Substitutions in a nanobody against a stress-response A/B barrel protein

The target is a stress-response A/B barrel domain-containing protein.

Target sequence: MTIRHIVLFKLKSGIEPDDPRVLSAMAMSRSHGKHIDEIQEWWAGPDVSRRDISYDFAVEGVFADMDAVARYAVHAHHQQGVALWRELATWVVVDLDERFAAQETD

Starting nanobody (VHH), numbered sequentially along the chain: QVQLQESGGGLVQPGGSLRLSCAASGSISSNYYMGWYRQVPGKERELVATISSSDSPDFADSARGRFTISRGNAKNTVYLQMNNLKPEDTAVYYCWSFDMDRYTEITWGQGTQVTVSS

Predicted structure:
Amino acid sequence: MTIRHIVLFKLKSGIEPDDPRVLSAMAMSRSHGKHIDEIQEWWAGPDVSRRDISYDFAVEGVFADMDAVARYAVHAHHQQGVALWRELATWVVVDLDERFAAQETD
Amino acid sequence: QVQLQESGGGLVQPGGSLRLSCAASGSISSNYYMGWYRQVPGKERELVATISSSDSPDFADSARGRFTISRGNAKNTVYLQMNNLKPEDTAVYYCWSFDMDRYTEITWGQGTQVTVSS
């Protein structure tokens, strides 16, 4: 079952989007797509809406199955990103069946 | 807190076998993954094997066909059977666990040395 993996990041209180540590974490996360073979498609970017309910950064990837997501999660390159984000943000995750997420009506 | 304890490392001749064990305490999720990484000094950790919460194994290319991974009957112990060992398998082997339901950091064991030398 092909998986669309989505993570939304919320910066902790007192941390600004232009903080050099945040910029480094964002760059590391964006680079995962080129360094982690389990990732079939990769998208990462900051929020532009700045609403009260908005998160600050998101990543989105496509994986062959949940086992591939697990191998990505434990990959050393991904763990470097986690180390950068740990002090800067909290996050929430959803994993979607890609067949249902991509479904269209005729 | 999940804690991991490895055992079974040692010195073996090329072509030999070792069985590594990893016991987890405090593991409570039905959706947790376990596995093994190895590290040669001066290099990054390298994934060796993964076992899913449903006992489905996966292997790095360097291990495929020579290593097997399994869970014990209690599900909190994982075994890595390493056969036909080669000098390039010499490394510190780390057990790890990852709770997919909580999506937290990887828990690492202390490491056990495997040395393949004539």

All structures and binding effects here are computed, and none has been tested by experiment.

Round 1. The complex with the binder bearing Y to I at position 33 (CDR1) and M to Y at position 100 (CDR3) is predicted to be looser than with the starting design, the initial reference. Neither binder can be placed reliably on the target, so contacts cannot explain the difference.

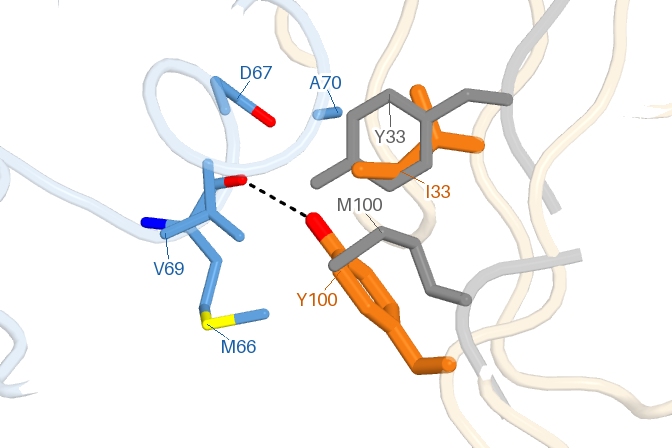
Y to I at 33 and M to Y at 100, with old side chains gray, new ones orange, and target M66, D67, V69 and A70 blue. These views use one predicted model apiece and draw its polar contacts as dashes; the discussion ignores those that don't recur across predictions.

Round 2. Introduced into CDR3, E to K at position 105 and I to L at position 106 lower the predicted affinity. The binding mode remains uncertain, leaving the cause unknown, and the starting design stays the reference.

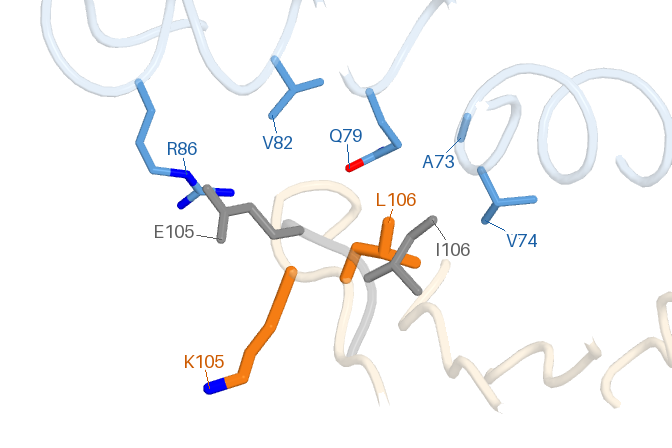
E to K at 105 and I to L at 106, with target V74, Q79, V82 and R86.

Round 3. With Y to E at position 103 and I to L at position 106, both in CDR3, the binder is expected to bind more tightly. A defined binding mode emerges, in which L106 rests against target V74 and Q79, while E103 makes no lasting contact. Leucine's shape may suit this patch, but the gain cannot be assigned to either substitution alone. Both enter the reference.

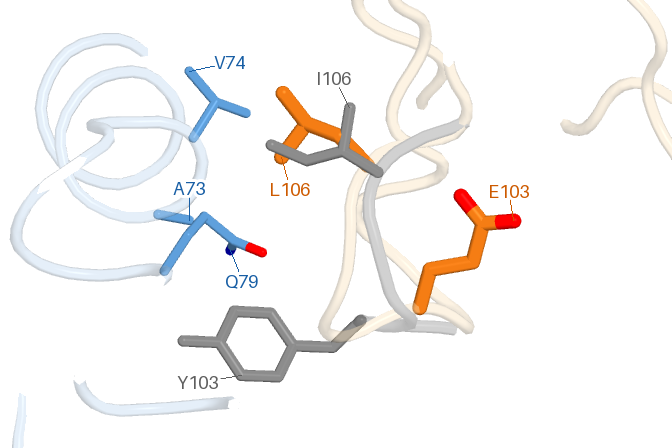
Y to E at 103 and I to L at 106, with the old binder overlaid on the new pose beside target A73, V74 and Q79.

Round 4. The complex with the binder bearing T to E at position 50 (CDR2) and E to N at position 105 is predicted to be far looser. In the reference, T50 grazes target R71, and E105 lies against target V82 and R86, forming a salt bridge with the arginine. The variant has no reliable placement. Neutral asparagine cannot keep that bridge, which may contribute, as may the larger, charged side chain at 50.

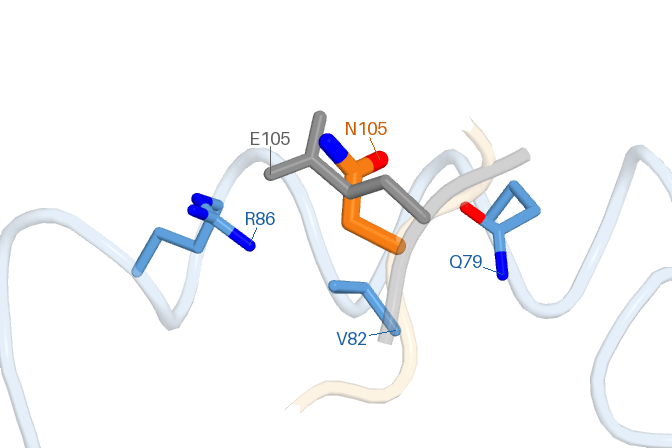
E to N at 105, with target Q79, V82 and R86.

Round 5. Introduced into CDR2, D to T at position 58 compromises the predicted affinity. Binder D58 forms a salt bridge with target R71, although it also sits near the similarly charged target E38. Threonine still touches R71 without pairing charges, and binder T104 loses its backbone hydrogen bond to target Q79. It is unclear whether either loss causes the decline.

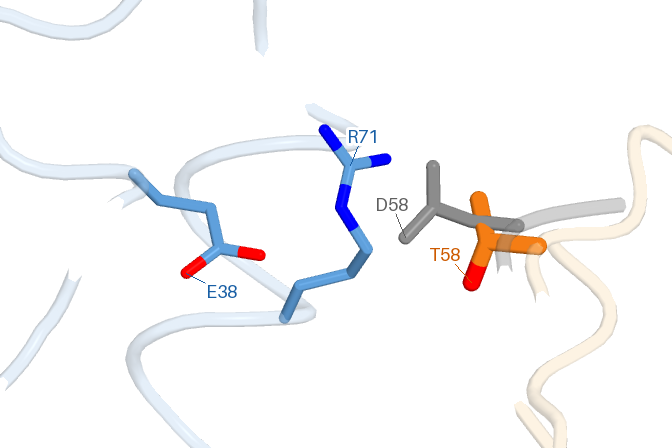
D to T at 58, with target E38 and R71.

Round 6. With D to N at position 58 and F to L at position 98 (CDR3), the binder is expected to bind less tightly. N58 touches target R71 without the salt bridge. Where F98 covers target A73 and V74, leucine reaches only V74, and binder M100 also loses contact with target V69. Reduced nonpolar coverage of the helix is a plausible cause, though the two substitutions are not separated.

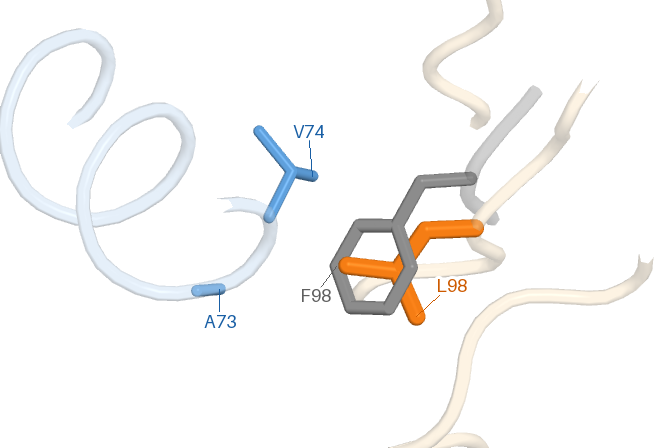
F to L at 98, with target A73 and V74.

Round 7. The complex with the binder bearing T to A at position 50 and D to S at position 58 is modelled as much looser. Both reference residues touch target R71, T50 only lightly, and with both replaced the binding mode becomes uncertain. The smaller side chains may support the arginine poorly, but their individual effects are unknown.

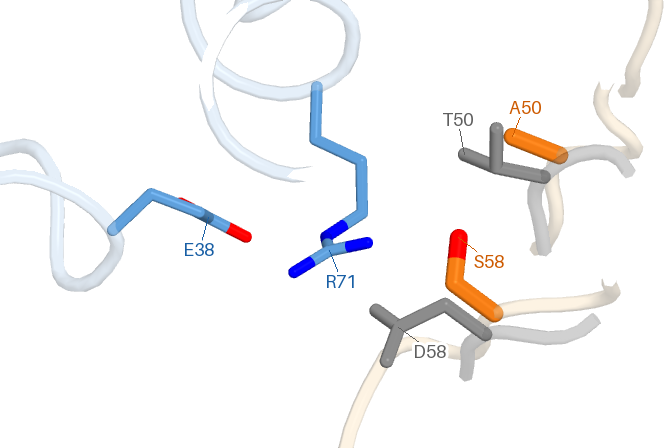
T to A at 50 and D to S at 58, with target E38 and R71.

Round 8. Introduced into CDR3, W to L at position 96 sharply reduces the predicted affinity. Binder W96 lies against target V74, and the leucine variant cannot be docked with confidence. Since leucine is also hydrophobic, the size and flat surface of the indole ring probably matter, either for covering the valine or for supporting the binder's loop.

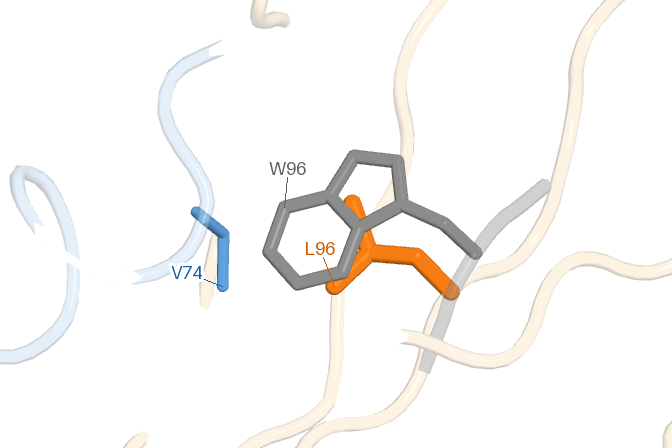
W to L at 96, with target V74.

Round 9. With Y to V at position 33 and D to E at position 58, the binder is expected to bind less tightly. Y33 hydrogen-bonds to target D67 and packs against D67 and A70, whereas valine, short and lacking a hydroxyl, only brushes A70. E58 touches target R71 but forms no salt bridge despite its charge, and binder M100 loses target V69. Either substitution could be responsible.

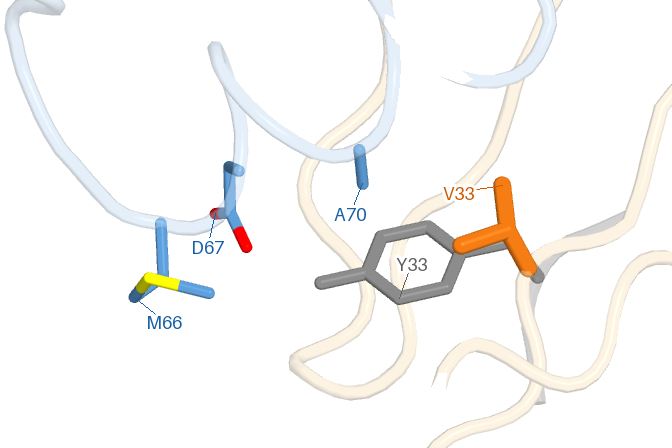
Y to V at 33, with target M66, D67 and A70.

Round 10. The complex with the binder bearing T to W at position 50 is predicted to be far looser. Threonine makes only glancing contact with target R71, yet tryptophan leaves the binder without a dependable binding mode. There may simply be too little room here for a large ring.

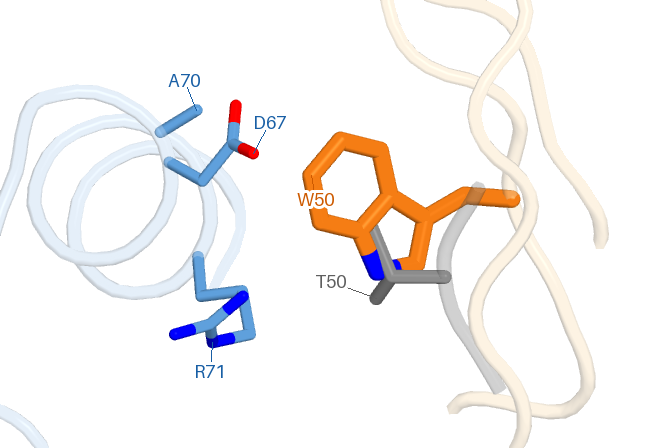
T to W at 50, with target D67, A70 and R71.

Round 11. Introduced into CDR3, E to F at position 103 and T to S at position 104 greatly improve the predicted affinity. Whereas E103 has no stable partner, F103 nestles among target V69, Y72 and A73 on a helix and H5 and V93 on the strands, and makes a backbone hydrogen bond to target W91. This largely nonpolar pocket appears well suited to an aromatic ring, although the substitutions are not tested separately. S104 keeps the backbone hydrogen bond to target Q79 but gives up threonine's packing against W91. Elsewhere, binder L106 gains a backbone hydrogen bond to Q79, D58 is no longer near target E38, and M100 loses target V69. This design becomes the reference.

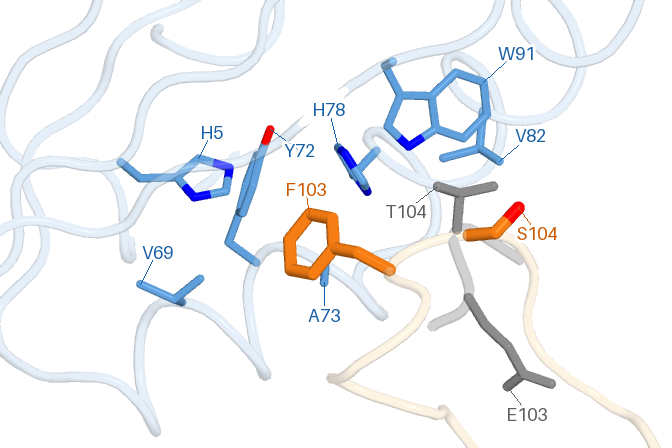
E to F at 103 and T to S at 104, with the old binder overlaid on the new pose beside target H5, V69, Y72, A73 and W91.

Round 12. With D to Q at position 58 and L to R at position 106, the binder is expected to bind much less tightly. In the reference, D58 touches target R71, while L106 contacts target V74 and Q79. The variant's placement is uncertain. A long, charged arginine may be a poor neighbor for the valine, but glutamine's share is unknown.

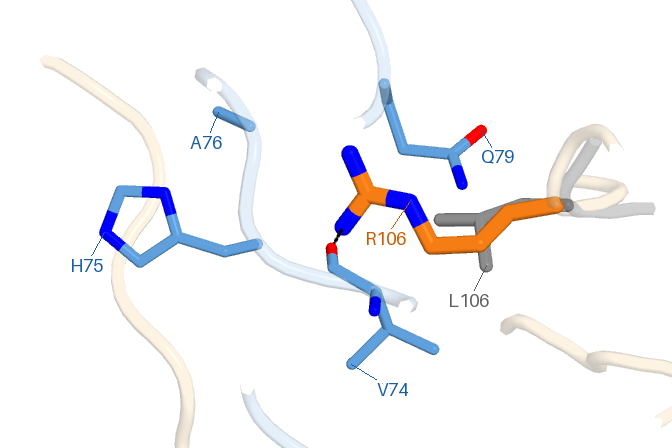
L to R at 106, with target V74, H75, A76 and Q79.

Round 13. The complex with the binder bearing P to T at position 57 (CDR2) is predicted to be tighter. Neither residue contacts the target consistently, but binder S56 gains a hydrogen bond to target D67, and binder Y33 gains packing against the same aspartate. Removing proline's backbone constraint may let the loop settle closer. T57 is carried into the reference.

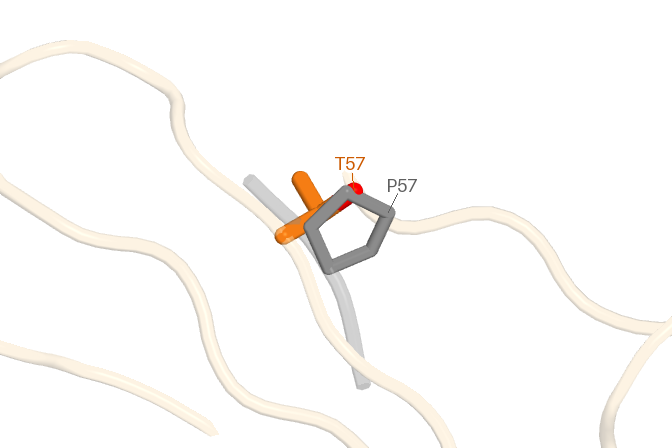
P to T at 57, with no target residue close enough to draw.

Round 14. Introduced into the binder, S to F at position 104 severely compromises the predicted affinity. The ring reaches target H78, V82 and W91, but the backbone hydrogen bond from 104 to target Q79 disappears. Binder F103 also loses its hydrogen bond to W91 and its contact with target V93, and E105 no longer packs against target R86. The added bulk seems to make its contacts by displacing its neighbors.

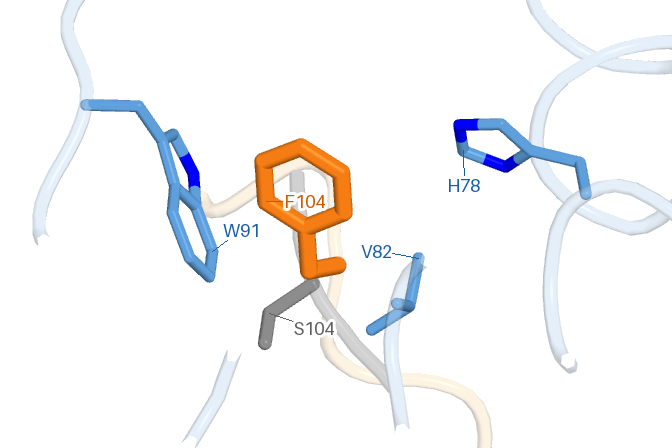
S to F at 104, with target H78, V82 and W91.

Round 15. With F to G at position 98 and L to R at position 106, the binder is expected to bind far less tightly. Two hydrophobic side chains that meet target V74 are replaced, and no reliable binding mode remains. The similar result in round 12 casts suspicion on R106, but glycine also removes the ring covering target A73 and may loosen CDR3.

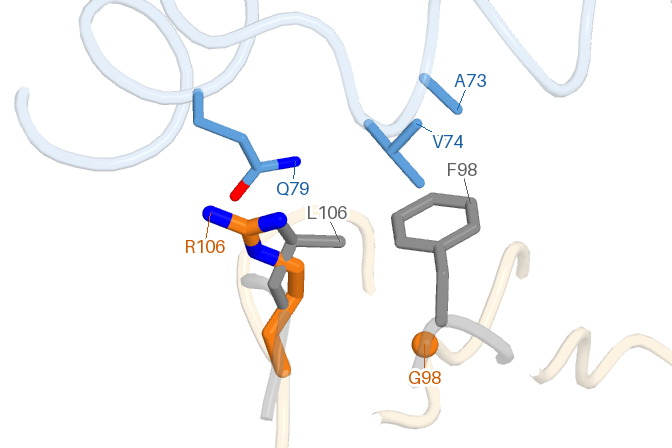
F to G at 98 and L to R at 106, with target A73, V74 and Q79.

Round 16. The complex with the binder bearing D to G at position 58 is predicted to be about as tight as with the reference, which is retained. D58 has both packing and a salt bridge with target R71 in this reference, and glycine keeps neither. The bridge therefore seems dispensable here, so its loss alone is a doubtful explanation for earlier declines.

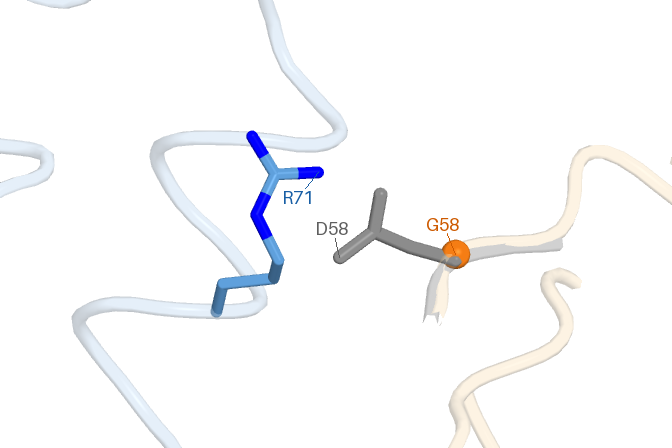
D to G at 58, with target R71.

Round 17. Introduced into CDR2, S to T at position 52 lowers the predicted affinity. Both residues only skim target D67, but with threonine, binder Y33 loses its packing against that aspartate. The extra methyl group may disturb the local fit.

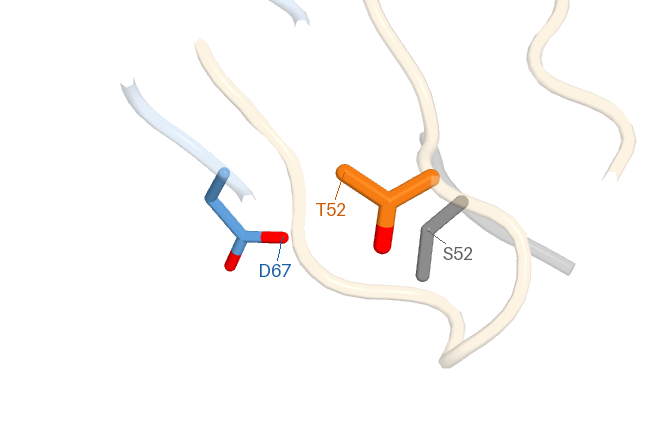
S to T at 52, with target D67.

The best design is the reference from round 13, predicted to bind far more tightly than the start and with a confidently modelled interface. It carries P to T at position 57, Y to F at position 103, T to S at position 104 and I to L at position 106.

Final sequence: QVQLQESGGGLVQPGGSLRLSCAASGSISSNYYMGWYRQVPGKERELVATISSSDSTDFADSARGRFTISRGNAKNTVYLQMNNLKPEDTAVYYCWSFDMDRFSELTWGQGTQVTVSS

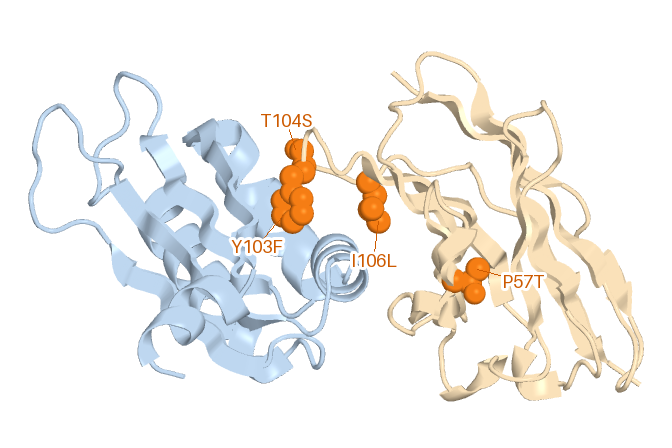
The final complex, with the target pale blue, the binder pale orange and side chains that differ from the start as orange spheres.

The predictions favor a binder whose CDR3 carries most of the interface. An aromatic F103 fills the pocket between the target's helix and strands, while the large hydrophobic W96, F98 and L106 gather around target V74, and M100 rests on target A70. A small residue at 104 is favored, with backbone hydrogen bonds linking 103 to target W91, and 104 and 106 to target Q79. Polar contacts complete the site: acidic E105 pairs with target R86, Y33 and S56 hydrogen-bond to target D67, and framework Y37 hydrogen-bonds to the backbone of target V74 and A76. In CDR2, threonine is preferred over proline at 57, and glycine does about as well as aspartate at 58.

The predictions disfavor large rings at binder positions 50 and 104, leucine at 96, and threonine at 52 or 58. Arginine at 106, loss of the acid at 105 and loss of the rings at 33 or 98 also look best avoided, although that evidence comes only from paired substitutions.